# Editing a minibinder against a mycobacterial TetR family protein

Our target was a TetR family transcriptional regulator C-terminal domain-containing protein from Mycobacterium sp. The site was mostly helical, with aromatic and aliphatic side chains lying among many acidic ones. Every structure and binding effect you will meet here was computed, not measured.

Here is the target: MDVLDDSGDDASALWLEAWSLGRRNAPLAAEAKELTGEWLDCIADIVRAGVADGEFRVADVDVAARRLLTMIDGLGAQKVVRAVPSDEAKHIARAYFASELGVAG

And here is the starting binder, 94 residues long: MEEEEEEEEKKKKMRRYAKILVKYAEKMIKNPEKMQKFRKLLRKFVKISSDDDDDDDDDDDDDDDYKKSLLDKIIDFLQLFKIFKIDYFLPLLQ

Computed backbone of the complex, before any changes:
Amino acid sequence: MDVLDDSGDDASALWLEAWSLGRRNAPLAAEAKELTGEWLDCIADIVRAGVADGEFRVADVDVAARRLLTMIDGLGAQKVVRAVPSDEAKHIARAYFASELGVAG
Amino acid sequence: MEEEEEEEEKKKKMRRYAKILVKYAEKMIKNPEKMQKFRKLLRKFVKISSDDDDDDDDDDDDDDDYKKSLLDKIIDFLQLFKIFKIDYFLPLLQ
């Protein structure tokens, strides 16, 4: 999260605007859906590889990918409106990822 | 001998996961400077932070390296990818 030098852009704010505009703009909604699908596929491939390697325990990879993405997006949106501090959001995301992926240690 | 082999297997796993991230990043990051920056950061995380100058290791860094698990590295990679994903998305907003 804090490994990027130029994280001055607020990616979450841009996604919030895109979701809002997509309600009234079908081509934009279609592009957002396509990008979301690519992101889900990426997460699912990583989760699937981790399961095959014995690092994760996940019963339904596609559901887990959606849950993980949703947590990232939701925490990002809350940070935009200052409903959660950044350190707390990072802690929540890490705890949720560990629980969802079945990582004991 | 077994511990060294176990550490090498974790590095191979991490490289495999990084390869998946690069595959999707190449589809989404159009700016060459940002793609090179993404690759550089990804290489940094795949290295287990050995061998720039760790002959003189401080005693504090052991706790950070010890606690930064494979899961934590994957989470950091996914957050990194989210940031570069929005850079791809921005030009598509008309």
């Amino acid at each position: 999260m804090d490994v990027l030098d130029d994280s001055g852009d607020d990616a979450s704010a841009l996604w919030l605007e895109a979701w809002s505009l997509g309600r009234r703009n079908a081509p934009l909604a279609a592009e957002a859906k396509e990008l979301t699908g690519e992101w889900l596929d990426c997460i699912a491939d990583i989760v699937r590889a981790g399961v095959a390697d014995g690092e994760f325990r996940v019963a339904d990879v596609d559901v887990a990918a959606r849950r993980l993405l949703t947590m990232i997006d939701g925490l990002g949106a809350q940070k935009v409106v200052r409903a959660v501090p950044s350190d707390e959001a990072k802690h929540i995301a890490r705890a949720y990822f560990a629980s969802e992926l079945g990582v004991a240690g | 001998m077994e511990e060294e082999e176990e550490e090498e297997e974790k590095k191979k796993k991490m490289r495999r996961y990084a390869k998946i991230l690069v595959k999707y990043a190449e589809k989404m990051i159009k700016n060459p400077e940002k793609m090179q920056k993404f690759r550089k950061l990804l290489r940094k995380f795949v290295k287990i932070s050995s061998d720039d100058d760790d002959d003189d290791d401080d005693d504090d860094d052991d706790d950070d390296d010890y606690k930064k698990s494979l899961l934590d590295k994957i989470i950091d990679f996914l957050q990194l990818f989210k940031i570069f994903k929005i850079d791809y998305f921005l030009p598509l907003l008309q």

## Y88R

We began in binder helix 4, where Tyr88 rested against the target's Leu35. Our model suggested that Y88R enhanced recognition of the target, and it entered the working design. Arginine kept that contact and formed salt bridges with target Glu31, Glu34 and Glu38, so its charge probably suited this acidic patch.

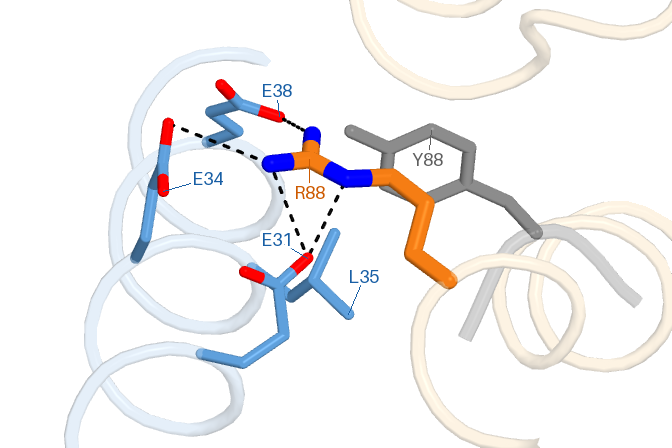
Y88R beside target Glu31, Glu34, Leu35 and Glu38, with the old side chain gray, the new orange and target residues blue. Dashes in these pictures mark polar contacts in a single prediction; some don't hold up in repeat predictions, and the text doesn't count them.

## Y17N + I20L

In helix 1, binder Tyr17 touched target Ala49 and Gly50 and hydrogen-bonded to Asp53, while binder Ile20 met target Asp45 and Ile46. According to the structural model, these edits sharply decreased binding. The variant could not be placed reliably; perhaps asparagine was too short to replace tyrosine.

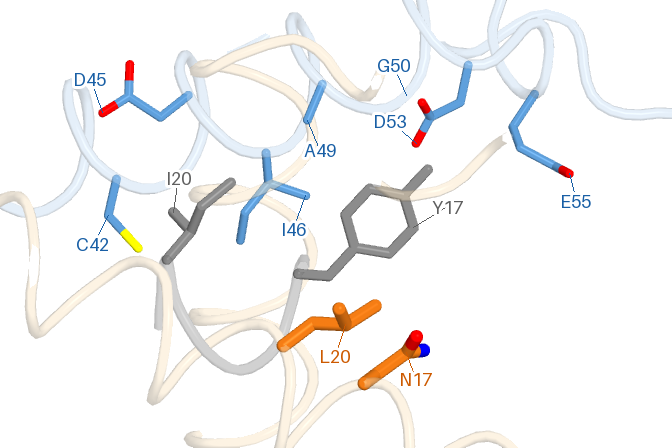
Y17N + I20L overlaid on the earlier pose, near target Asp45, Ile46 and Asp53.

## L21M + Y24N + L92R + L93F

Binder Leu21 touched target Ile46, and binder Tyr24 met target Asp41, Cys42 and Asp45. Helix 4's Leu92 and Leu93 shared target Leu28. Together, these changes lowered predicted affinity. Binder Arg92 gained a salt bridge to target Glu31, but the asparagine lost target Asp41 and the phenylalanine lost target Leu14 and Leu28, which may have outweighed it.

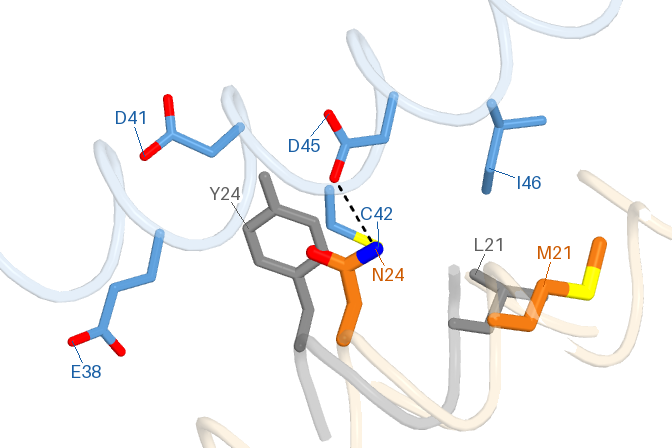
L21M + Y24N near target Asp41, Cys42, Asp45 and Ile46.

## Y24R + L90N

Binder Tyr24 still lay against target Asp41, Cys42 and Asp45, and helix 4's Leu90 against target Leu14. According to the prediction, this variant bound far worse than the working design. No trustworthy pose emerged, though lost packing at either position could have contributed.

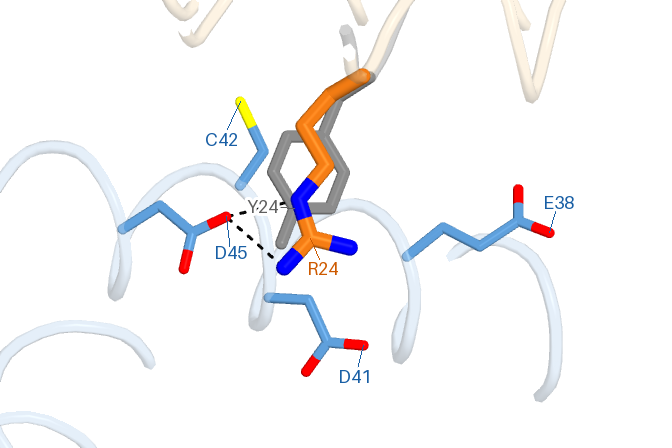
Y24R near target Glu38, Asp41, Cys42 and Asp45.

## Y17K + I75V + R88Y

Binder Tyr17 bonded to target Asp53, binder Ile75 touched target Arg94 and Phe97, and binder Arg88 engaged the glutamate patch. Our model suggested that these edits severely hindered recognition. With the pose uncertain, we can only infer that undoing the helpful arginine played a part.

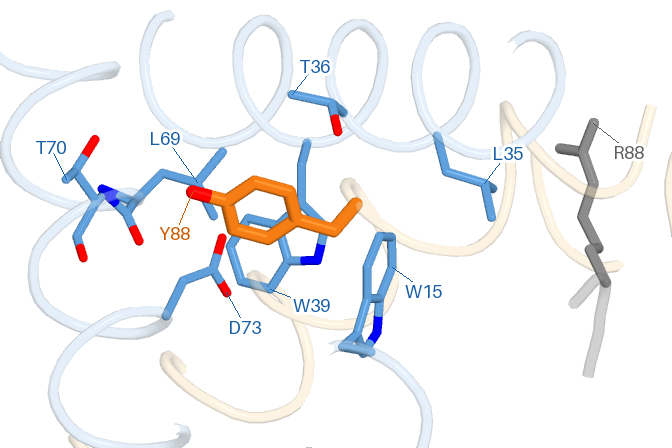
R88Y overlaid on the earlier pose, with target Trp15, Leu35 and Trp39.

## I20N + M28Q + L71A + L90M

The binder's Ile20, Met28, Leu71 and Leu90 touched the target's Ile46, Glu38, Phe97 and Leu14, respectively. According to the structural model, binding decreased greatly. There was no dependable pose, but thinning the hydrophobic surface of both contact helices was a plausible cause.

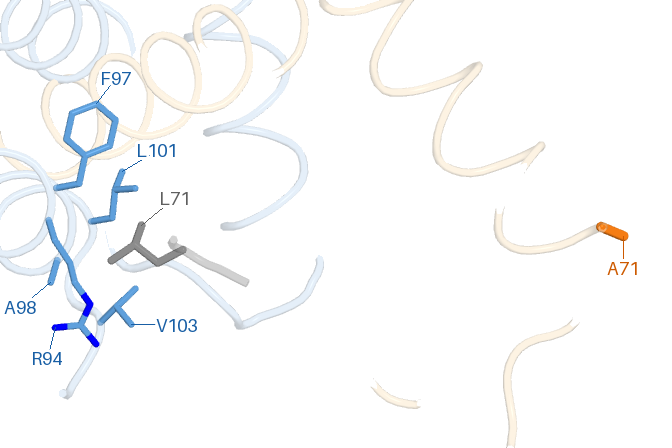
L71A overlaid on the earlier pose, near target Phe97, Ala98 and Val103.

## Y24H + K85L

The working design still carried only Y88R. Its Tyr24 hydrogen-bonded to target Asp41 and Asp45, and its Lys85 lay against target Trp15 and Trp39. These changes increased predicted affinity, and both were kept. Histidine preserved the bond to target Asp45, while leucine touched target Trp15. An uncharged side chain may have suited those aromatic surroundings, although neither edit was tested alone.

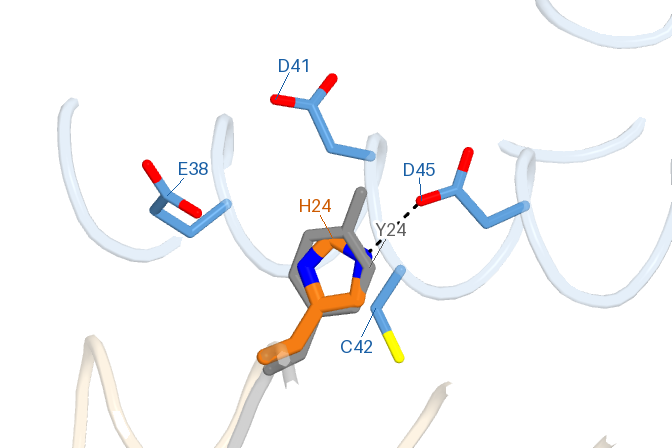
Y24H near target Asp41, Cys42 and Asp45.

## F45A

Over in binder helix 2, Phe45 had no lasting contact with the target. The variant was predicted to bind about as well as the working design and was set aside. Alanine made no lasting contact either, which probably explains why so little changed.

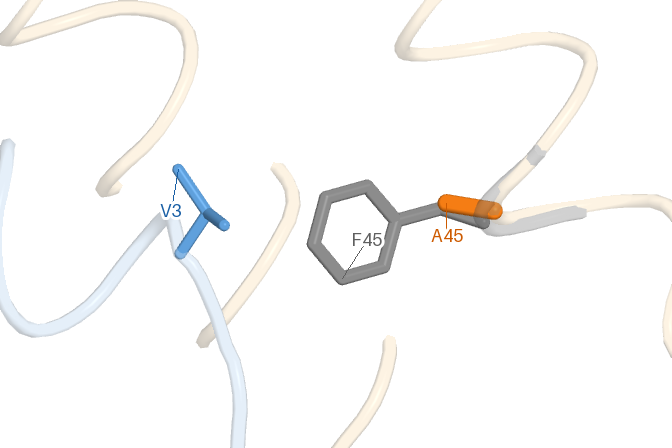
F45A near target Val3.

## K82R + I86A + F89M

In helix 4, binder Lys82 paired with target Asp73, binder Ile86 touched target Ala11 and Leu14, and binder Phe89 covered a patch including target Trp15, Ala18 and Leu35. Our model suggested that these edits enhanced recognition, and all were carried forward. Arginine kept the salt bridge, hydrogen-bonded to target Ser12 and reached target Ile72. Alanine retained its neighbors, while methionine covered less. Arginine's longer reach may have helped, but the credit belongs to the group.

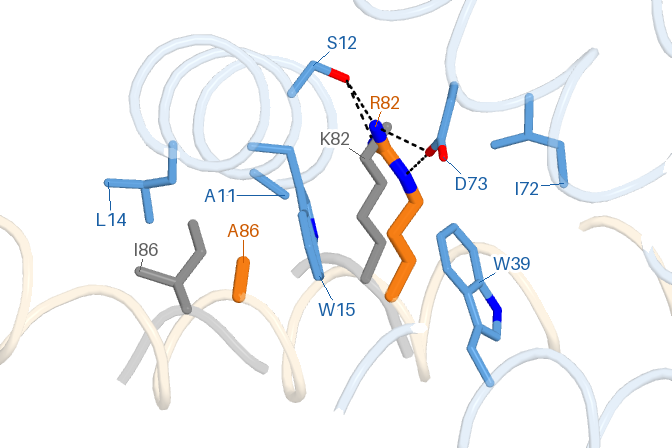
K82R + I86A near target Ala11, Ser12, Trp15 and Asp73.

## L71A + I74Y

Earlier in that helix, binder Leu71 met target Phe97 and Ala98, and binder Ile74 met target Ile46 and Phe56. According to the structural model, the pair decreased binding. Alanine only grazed target Phe97, while tyrosine bonded to the backbone of target Ile43 but left Phe56. The new contacts apparently did not repay the lost packing.

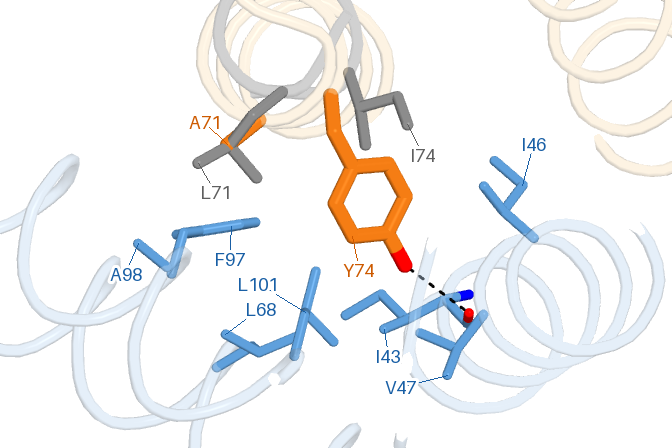
L71A + I74Y near target Ile43, Ile46 and Phe97.

## R16W + H24Y + D72S

Binder Arg16 and Asp72 formed salt bridges with target Asp53 and Arg94, respectively, and binder His24 bonded to target Asp45. These changes reduced predicted affinity. Tyrosine regained its old contacts, tryptophan leaned on target Ala49 and Asp53, and serine hydrogen-bonded to target Arg94. Losing the salt bridges was the likely cost.

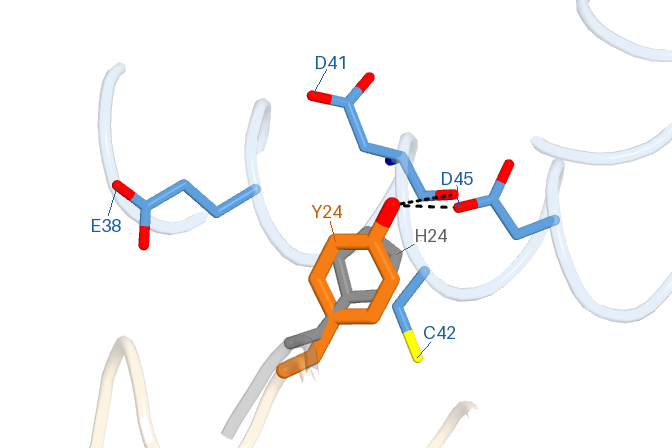
H24Y near target Asp41, Cys42 and Asp45.

## L71I + I75V

Binder Leu71 and Ile75 both rested on target Phe97. According to the prediction, this variant bound much like the working design, which stayed unchanged. Both replacements still touched that ring, suggesting that similar aliphatic side chains could do the same job.

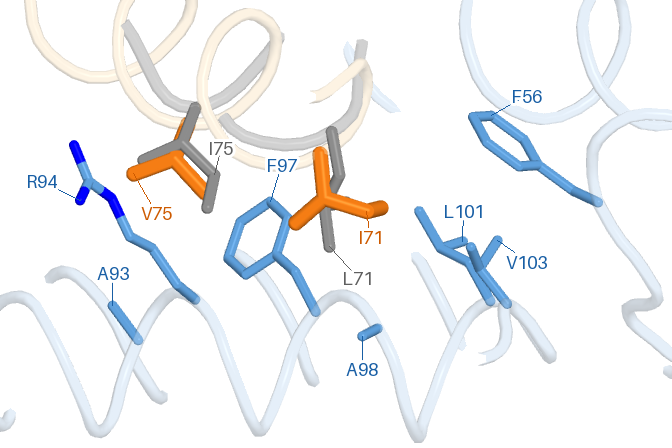
L71I + I75V near target Arg94, Phe97 and Ala98.

## R82P + L92N + L93I

Binder Arg82 engaged target Ser12, Asp73 and the nearby tryptophans, while binder Leu92 and Leu93 touched target Leu28. Our model suggested that these edits hindered recognition. The asparagine and isoleucine stayed on target Leu28, but proline kept only target Trp39. Besides losing the salt bridge, it may have strained helix 4.

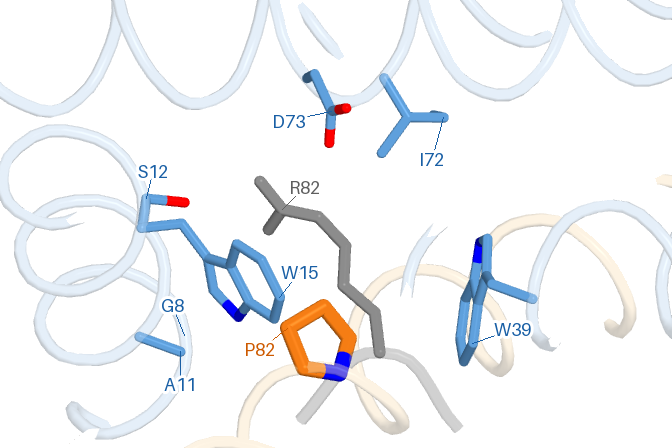
R82P near target Ser12, Trp39 and Asp73.

## K23E + Q36K + D52A + Q79L

The binder's Lys23 in helix 1, Gln36 in helix 2 and Asp52 in a loop had no persistent target contacts; helix 4's Gln79 just brushed target Leu4, Gly8 and Ile72. According to the structural model, binding increased, and all four edits stayed. Leucine settled against target Ile72 while the others remained unengaged. That packing may have helped, though indirect effects cannot be excluded.

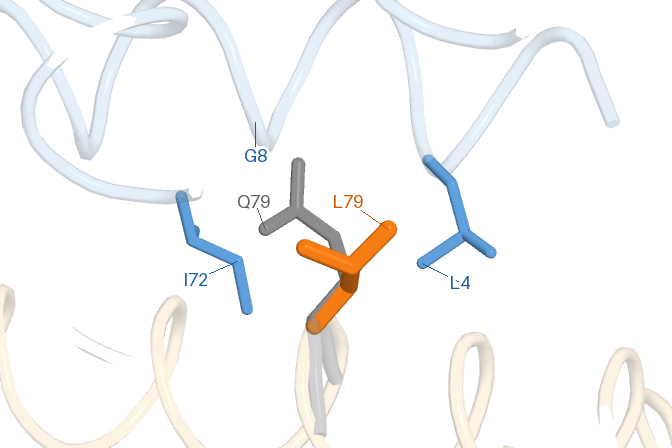
Q79L near target Leu4, Gly8 and Ile72.

## D87L

Asp87, in binder helix 4, had no regular partner on the target. The change left predicted affinity essentially unaltered and was not kept. Leucine found no partner either, so its hydrophobic surface presumably went unused.

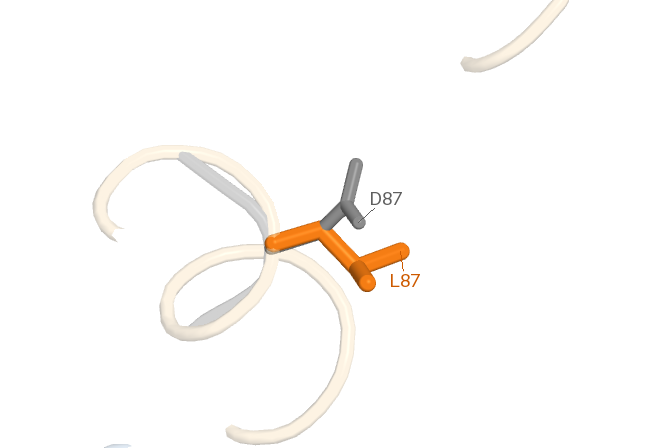
D87L, with no target residue close enough to draw.

## F45K + S49A + I83A

By now binder Phe45 touched target Val3 and Leu4. The binder's loop residue Ser49 was unengaged, and its Ile83 in helix 4 met target Ser7, Gly8 and Ala11. The variant was predicted to bind better than the working design and replaced it. Lysine formed a salt bridge with target Asp6, binder Ala49 stayed unengaged, and binder Ala83 made only glancing contact. Binder Phe84 also reached target Leu4, so the edits together may have accommodated the target's N-terminal loop better.

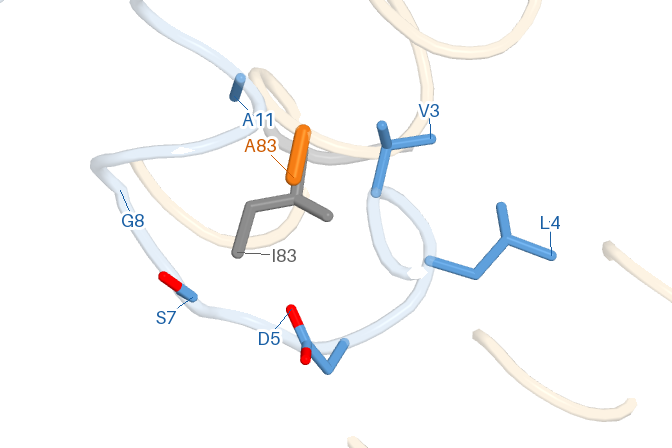
I83A near target Val3, Asp5 and Ala11.

## Y88R + Y24H + K85L + K82R + I86A + F89M + K23E + Q36K + D52A + Q79L + F45K + S49A + I83A

These edits made up the best design, predicted to bind far better than the start, with a confidently modelled interface: MEEEEEEEEKKKKMRRYAKILVEHAEKMIKNPEKMKKFRKLLRKKVKIASDADDDDDDDDDDDDDYKKSLLDKIIDFLLLFRAFLADRMLPLLQ

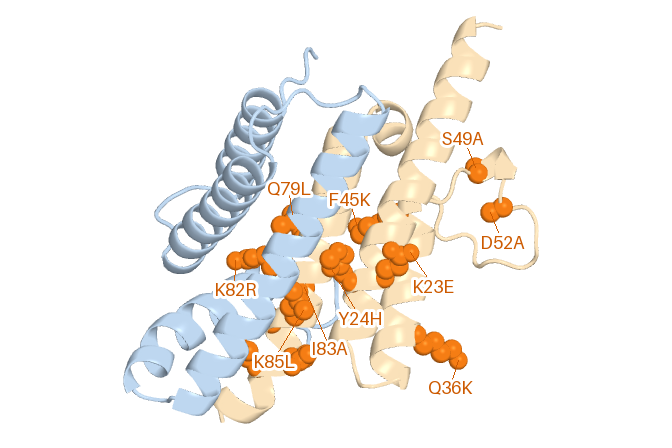
The final complex, with the target pale blue, the binder pale orange and side chains that differ from the start as orange spheres.

So what does this target want? The predictions favored a hydrophobic face on binder helix 4: Leu71, Ile75 and Leu78 around target Phe97; binder Ile74 on target Ile46 and Phe56; binder Leu79 on target Ile72; binder Phe81 and Leu85 on target Trp39; and binder Ala86, Met89, Leu90 and Leu93 across target Leu14, Trp15 and Ala18.

Around that face, they favored complementary charges, with binder Arg88 at target Glu31 and Glu34, and binder Arg16, Lys45, Asp72 and Arg82 facing target Asp53, Asp6, Arg94 and Asp73, respectively. On helix 1, binder Tyr17 and His24 supplied hydrogen bonds to target carboxylates, and binder Ile20 added packing.

They disfavored variants that traded away salt bridges, put proline into helix 4, cut binder Leu71 down to alanine, or replaced packing side chains with asparagine. Among the gains, only Y88R was isolated, so most of these lessons rest on edits made together.